Engineer: The target is holo-[acyl-carrier-protein] synthase from Lachnospiraceae: MILGIGCDLLEIGRMERLLRRRTGLNRIFTERELSHAAGRSAVLAGDFCVKEALSKAFGTGLSAFSLPEVEVLRDPAGKPYVVLYGRARALYERLGGRRILVSISDTRELVMAQALLEG

The starting binder is an antibody Fv: VH: QVQLVQSGAEVKKPGASVKVSCKASGYNIEVTKMNWMRQAPGQGLEWMGWIFPFARKTTYADKFQGRVTFTLDTSISTAYMELSRLRSDDTAVYYCARLGVKDPFSNDDDTIWGQGTLVTVSS VL: DVVMTQSPLSLPVTLGQPASISCRSSQSLYINNRISLLHWYLQKPGQSPQLLIYLESNRASGVPDRFSGSGSGTDFTLKISRVEAEDVGVYYCMQNVFDIYTFGQGTKLEIK

Predicted structure:
């Protein structure tokens, strides 16, 4: 059963500007996300969009958890998936979640992500 | 080294608006939530909401929805809280704060409060 | 909506004696089965609130070990083993589950 769906768009240039400042990234991203991105702004922009899209799929927005509690990783085929911690995990369980599906698509200037909460 | 410095005390008439500034130094305010609280004379702390600039996300406590606006000017590292249609029961000290709550994935466990801004609403 | 209820609201204490403050939440504050999002603040007279205890039982930097916190998801206790004059002020419990912040009513600790 579909419990929720969300999507998000981000201009990659916003992430580029944030990366040039080089401070506070750990408030948004985990060490694994930063290591995987290796400074590539489009990858981090996609990861951020997944976190925001999931907040919309939960129906709460970003008020319910901190951004690193949603960790965006890649399987061996390069497909994005999420791992939840802390408040994000607790919320997922309270909503009756059984699976989260995510997808990321980008152009040179924009990234989009979609999240689907299945229960 | 990390600090939040707020604008000075204000006296306002009922029906007016007030805009309190909160200048941050020593960290990047764009990537963290800025909370606003208030404390009426002789009363406890009351949370008003937060703004997270990079996420373009703002949450207001229900009591203040429709009367309060949070904004930010990243070029001067300053957050603002504007409260409109002031009433006498809005007399309080207003605080900005980064509420650092240690969690397993955060490297930042510091809580920093501004010094407070007294807003007095009287006819 | 989470409701935070403190007891007592006024706490006169003799110097050198222990003090205990209770905080009860209307909902469990556990996340990840091990972490309670319950924190304690102290507002000394004329000052901004300062973090005292975070995540139920961890002392913030610079906080003396005479302060301790404990709890059980919905019921929490702050203890001061021997009250000193500098401990005067208002103590607040605060929760931030779901990034919505709720303070208890405050407990005013005074030296009698």

Where do they meet?

Analyst: The heavy chain covers a hydrophobic patch of target Met15, Leu18, Ile28 and Phe48, bordered by Arg14 and Arg27. The light chain lies by target Ser63 and Arg87. Numbering is sequential along each chain, and residues with no chain named are the target's. Every structure and outcome here is a model's prediction, not a laboratory measurement.

Engineer: The first trial is heavy-chain Val31Asn, in CDR-H1, where the valine rests against Leu18, Gly24 and Ile28. Is predicted binding poorer than at the start?

Analyst: Yes, far poorer. The variant has no reliable pose, but a polar amide probably suits this greasy spot badly.

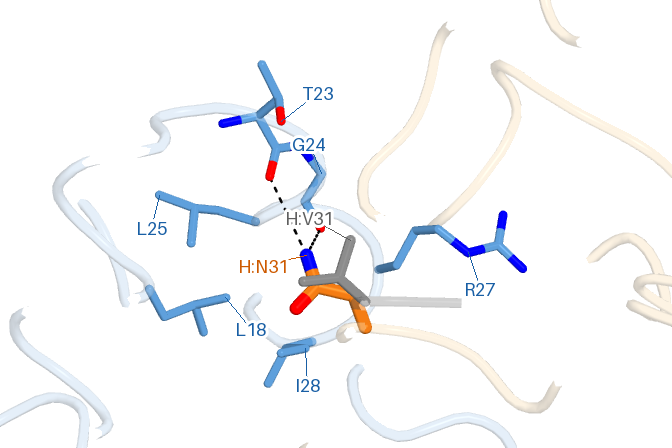
Heavy-chain Val31Asn, with the old side chain gray, the new one orange, and target residues including Leu18, Gly24 and Ile28 blue. These views use one predicted model apiece and draw its polar contacts as dashes; the text counts only contacts that most of the models share.

Engineer: Heavy-chain Arg56, in CDR-H2, lies against the like-charged Arg14. Does Arg56Trp weaken or strengthen the modelled association?

Analyst: It weakens it greatly, leaving no dependable pose. Removing a repulsion is evidently not enough, and tryptophan may be an awkward fit here.

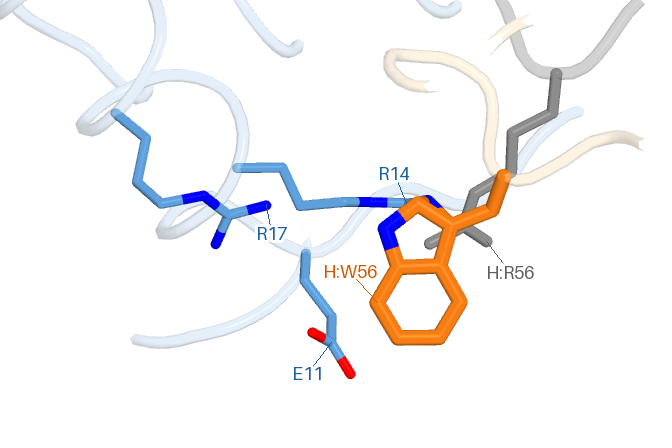
Heavy-chain Arg56Trp beside target Glu11, Arg14 and Arg17.

Engineer: Heavy-chain Phe52 touches Leu67. Does Phe52Met lose or gain predicted affinity?

Analyst: It loses affinity, and its placement is uncertain. A flexible methionine may be a poor substitute for the flat, rigid ring.

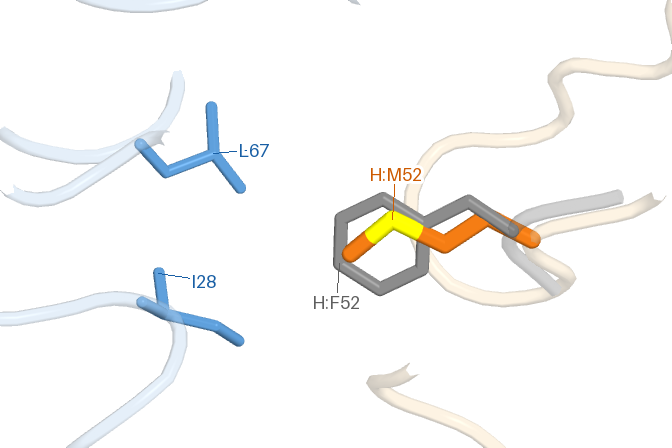
Heavy-chain Phe52Met with target Ile28 and Leu67.

Engineer: Heavy-chain Thr59 only grazes Ser63. True or false: with Thr59Arg, the binder is expected to bind less well.

Analyst: True. The arginine finds no stable partner, the binder shifts, and light-chain Leu37 leaves Arg87. Contacts also form elsewhere, so the cause is unclear.

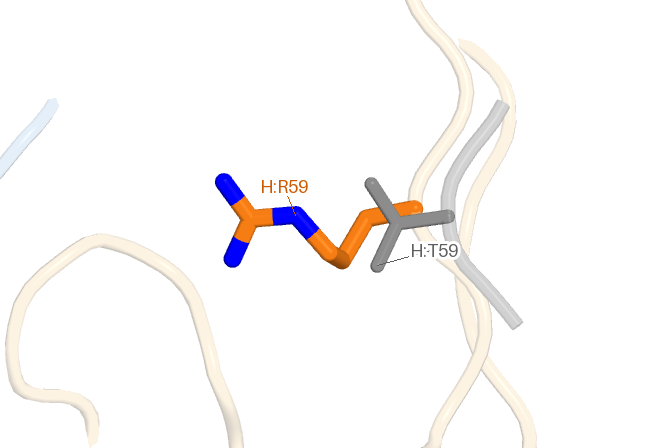
Heavy-chain Thr59Arg, with the old binder laid onto the new pose.

Engineer: Heavy-chain Phe54 sits among Arg14, Met15, Leu18 and Phe48, and its backbone hydrogen-bonds to Arg14. Is Phe54Leu likely to strengthen binding?

Analyst: No, predicted binding is far weaker, with no trustworthy pose. Leucine is also hydrophobic, so the ring's size and shape probably matter.

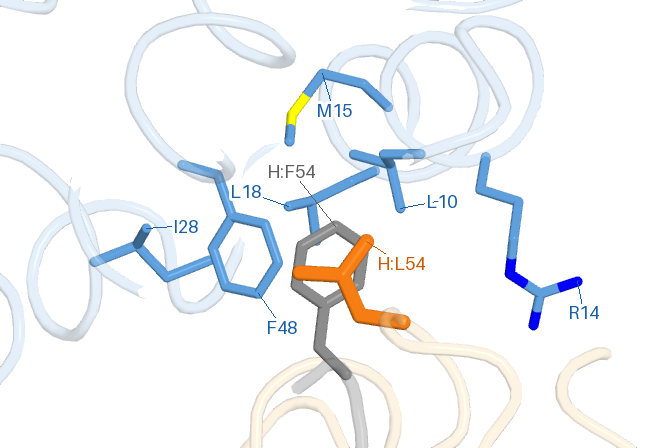
Heavy-chain Phe54Leu among target Arg14, Met15, Leu18 and Phe48.

Engineer: Heavy-chain Glu30 brushes Leu18 and Arg21. Is Glu30Phe predicted to bind more poorly?

Analyst: Yes, much more poorly, and it cannot be placed with confidence. An acid may suit the neighbourhood of Arg21 better than a ring does.

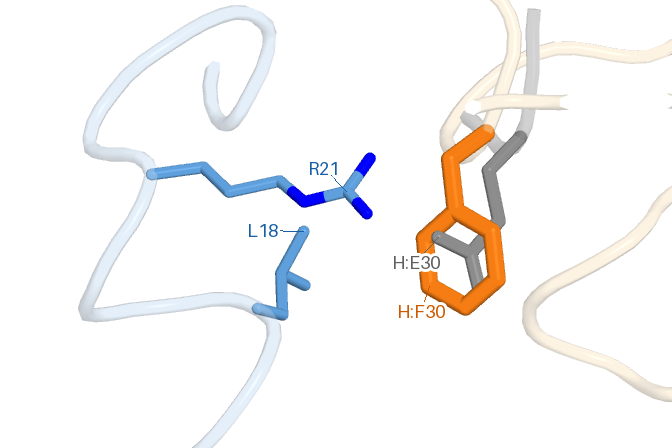
Heavy-chain Glu30Phe near target Leu18 and Arg21.

Engineer: Light-chain Asp99, in CDR-L3, forms a salt bridge with Arg87 and touches Ser63, with a hydrogen bond between their backbones. Does Asp99Asn weaken or strengthen the computed association?

Analyst: It does neither, so the starting design stays. Asparagine gives up both bonds but lies against Thr60 and Ser63, while heavy-chain Val31 reaches Arg27. That packing may offset the loss.

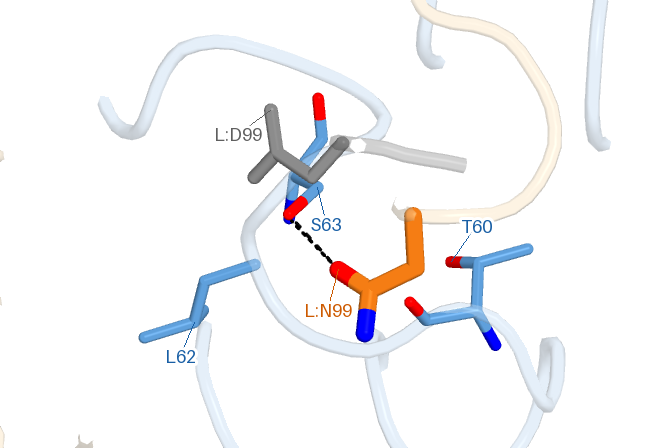
Light-chain Asp99Asn by target Thr60, Leu62 and Ser63, with the old binder laid onto the new pose.

Engineer: The next trial combines heavy-chain Arg56Trp and Asp108Glu with light-chain Leu37Ala. The old residues respectively touch Arg14, graze Arg27 and rest on Arg87. Is predicted affinity lost or gained?

Analyst: It is lost. In a shifted pose, the tryptophan lies against Arg14, while the glutamate and alanine make no lasting contact. The tryptophan is unfavorable alone and may contribute, but the other mutations' effects cannot be separated.

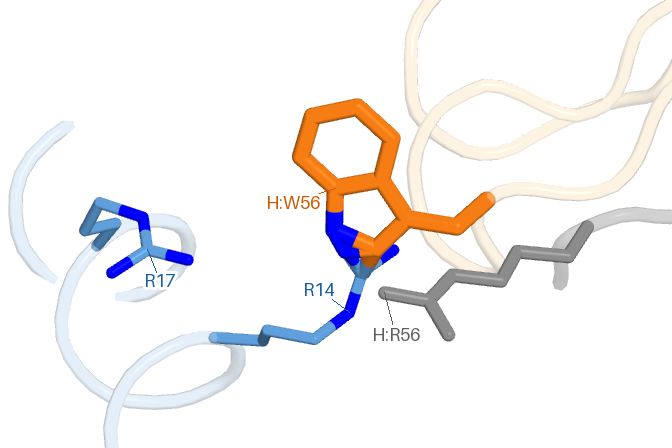
Heavy-chain Arg56Trp with target Arg14 and Arg17.

Engineer: Heavy-chain Pro104, in CDR-H3, has no consistent target contact. True or false: Pro104Asp lowers predicted affinity.

Analyst: False; it raises it, and this becomes the best design so far. The aspartate has no stable partner either, but the pose moves. Heavy-chain Asn28 hydrogen-bonds to the Thr23 backbone, heavy-chain Val31 meets Arg27, and heavy-chain Val101 meets Arg87, while some light-chain packing is lost. The benefit seems indirect, perhaps through a change in loop shape.

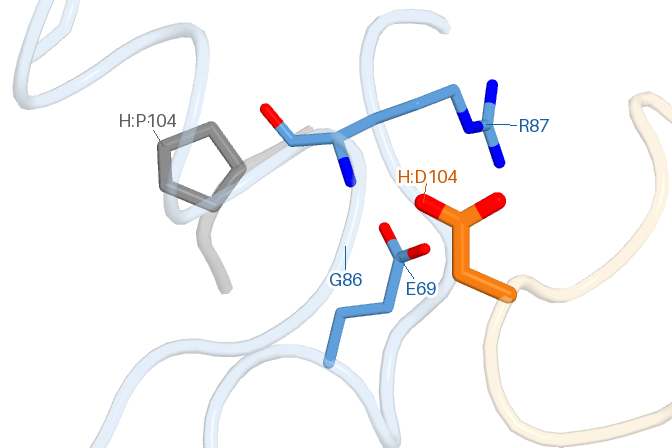
Heavy-chain Pro104Asp near target Glu69, Gly86 and Arg87, with the old binder laid onto the new pose.

Engineer: Heavy-chain Val31 now touches Leu18, Gly24, Arg27 and Ile28. Is Val31Ser likely to strengthen binding?

Analyst: No, it is predicted to weaken it sharply. Serine keeps only the Gly24 contact. As with asparagine, this suggests the site needs a nonpolar side chain to fill it.

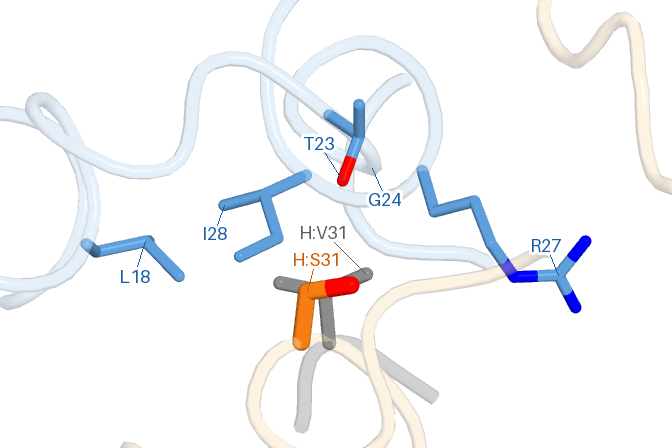
Heavy-chain Val31Ser among target Leu18, Gly24, Arg27 and Ile28.

Engineer: Next come heavy-chain Pro53Glu and Arg56Asp with light-chain Phe98Tyr. The proline grazes Arg14 and the phenylalanine grazes Gly59. The arginine pairs with Glu11 but sits against Arg14 and near Arg17. Is modelled binding poorer than for the best design so far?

Analyst: No, it is stronger, and all three are carried forward. Both new acids form salt bridges with Arg14, the glutamate's backbone also hydrogen-bonds to it, and the tyrosine settles against Gly59. Complementing Arg14 plausibly outweighs putting the aspartate near Glu11, though no single mutation can take the credit.

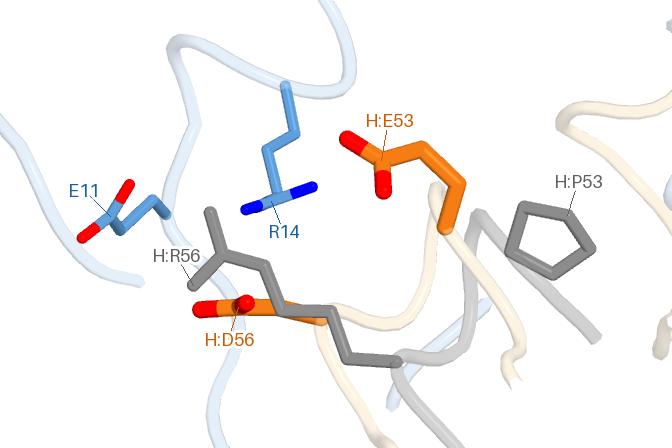
Heavy-chain Arg56Asp and Pro53Glu with target Glu11 and Arg14.

Engineer: Light-chain Arg34, in CDR-L1, has no lasting contact with the target. Does Arg34Tyr weaken or strengthen the predicted association?

Analyst: It strengthens it, and the mutation is kept. Tyrosine also lacks a regular partner, so the effect is probably indirect. Heavy-chain Asp103 gains a salt bridge with Arg87, and light-chain Tyr101 hydrogen-bonds to Ser63. Some like-charge pairs separate, although heavy-chain Lys57 loses its salt bridge with Asp8.

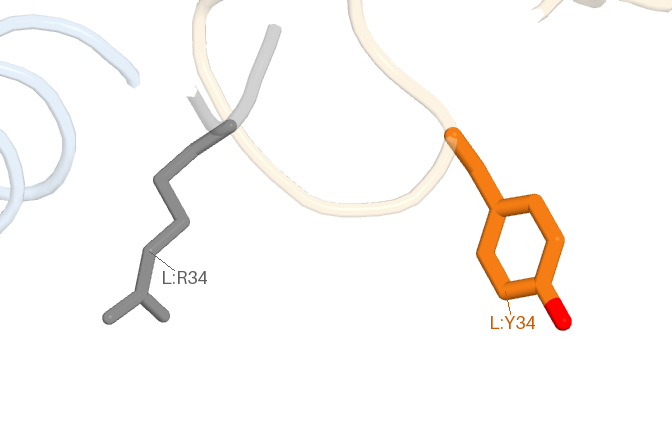
Light-chain Arg34Tyr, with the old binder laid onto the new pose.

Engineer: Heavy-chain Glu30 now has a salt bridge with Arg21. Does Glu30Tyr lose or gain computed affinity?

Analyst: It loses affinity. Tyrosine touches Arg17 and Leu18 and hydrogen-bonds to the Arg14 backbone, but the salt bridge goes, and heavy-chain Phe52 leaves Leu62 and Leu67. Together with the phenylalanine result, this suggests a preference for the acid.

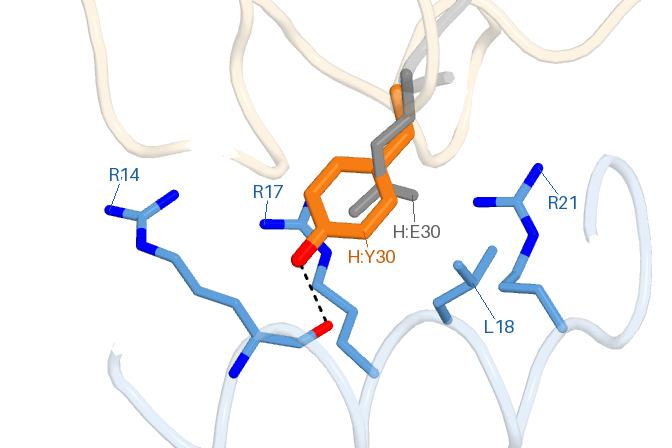
Heavy-chain Glu30Tyr with target Arg14, Arg17, Leu18 and Arg21.

Engineer: Take heavy-chain Lys33Leu and Phe105Gly with light-chain Ile31Gln. The lysine hydrogen-bonds to Ser63, the phenylalanine covers Pro68, Glu69 and Tyr85, and the isoleucine skims the helix around Ala90. True or false: predicted binding falls.

Analyst: True, and by a lot. Leucine touches Ser63 without the hydrogen bond, and neither glycine nor glutamine holds a contact. The pose shifts, and heavy-chain Asp103 loses Arg87. Removing the ring may be costly, but this trial does not isolate it.

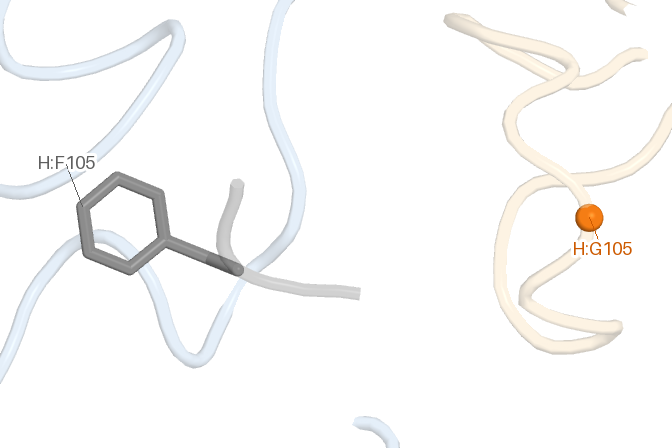
Heavy-chain Phe105Gly, with the old binder laid onto the new pose.

Engineer: Another combination is heavy-chain Glu53Asp and Phe54Asn with light-chain Asp99Asn. The glutamate pairs with Arg14, the phenylalanine fills the hydrophobic patch, and the light-chain aspartate now hydrogen-bonds to Ser63 and the Leu62 backbone. Is stronger binding likely?

Analyst: No, it is expected to be far weaker, and no convincing pose emerges. Loss of the ring is a plausible cause, since even leucine fares badly there, but the other mutations may contribute.

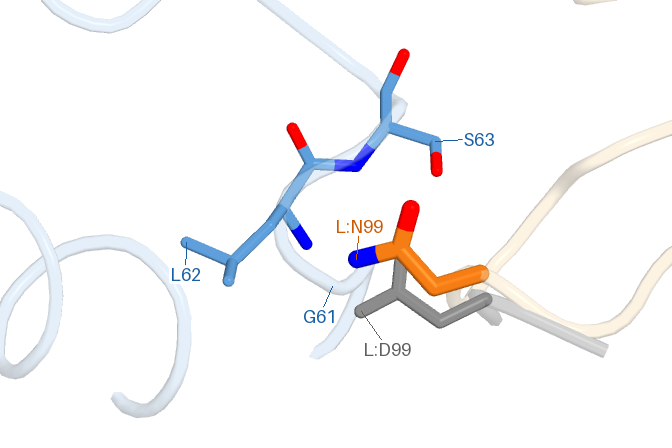
Light-chain Asp99Asn by target Gly61, Leu62 and Ser63, with the variant laid onto the earlier design's pose.

Engineer: Heavy-chain Asp103 hydrogen-bonds to Ser66 and pairs with Arg87, but lies near the like-charged Glu69. Is Asp103Thr predicted to bind more poorly than the best design so far?

Analyst: Yes. Threonine merely rests against Ser66, and heavy-chain Lys33 and Phe52 lose their contacts with Ser63 and Leu67, respectively. The aspartate's bonds seem worth more than relief from the repulsion.

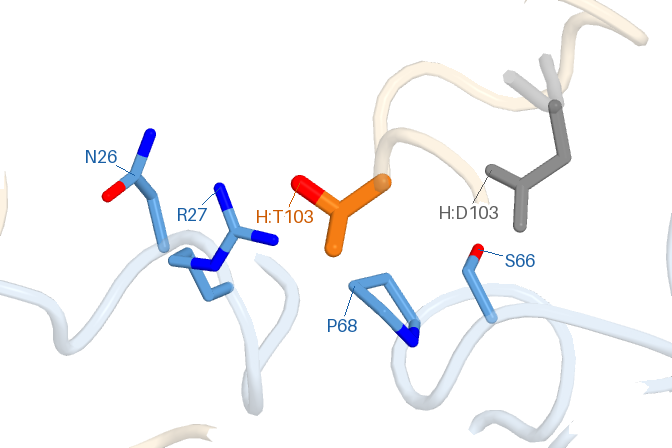
Heavy-chain Asp103Thr near target Arg27, Ser66 and Pro68, with the old binder laid onto the new pose.

Engineer: Which design ranks best overall?

Analyst: The one carrying heavy-chain Pro53Glu, Arg56Asp and Pro104Asp with light-chain Arg34Tyr and Phe98Tyr. It ranks far above the start, and its interface is predicted with confidence.

Its sequence is: VH: QVQLVQSGAEVKKPGASVKVSCKASGYNIEVTKMNWMRQAPGQGLEWMGWIFEFADKTTYADKFQGRVTFTLDTSISTAYMELSRLRSDDTAVYYCARLGVKDDFSNDDDTIWGQGTLVTVSS VL: DVVMTQSPLSLPVTLGQPASISCRSSQSLYINNYISLLHWYLQKPGQSPQLLIYLESNRASGVPDRFSGSGSGTDFTLKISRVEAEDVGVYYCMQNVYDIYTFGQGTKLEIK

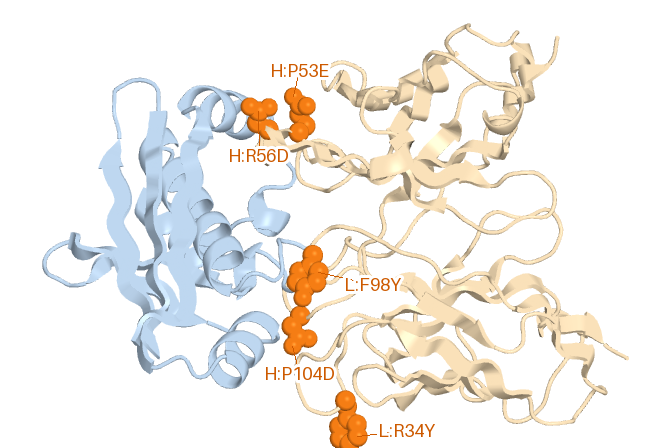
The whole final complex, with the target pale blue, the binder pale orange, and side chains that differ from the start as orange spheres.

Engineer: What does this target want from a binder?

Analyst: The predictions favor a closely fitted hydrophobic core: heavy-chain Val31 against Leu18 and Ile28, heavy-chain Phe54 against Met15 and Phe48, and heavy-chain Phe52 against Leu62 and Leu67. Around it, they favor acids facing the target's arginines, with heavy-chain Glu30 at Arg21, heavy-chain Asp103 at Arg87, and heavy-chain Glu53 and Asp56 at Arg14. Support for that last pair comes only from combined mutations, as it does for the ring of heavy-chain Phe105 and the hydrogen bond from heavy-chain Lys33 to Ser63.

They also favor heavy-chain Asp104 and light-chain Tyr34, which appear to act indirectly. They disfavor polar replacements for the core valine, non-aromatic replacements for the core phenylalanines, aromatic rings at heavy-chain position 30, tryptophan at heavy-chain position 56 and arginine at heavy-chain position 59.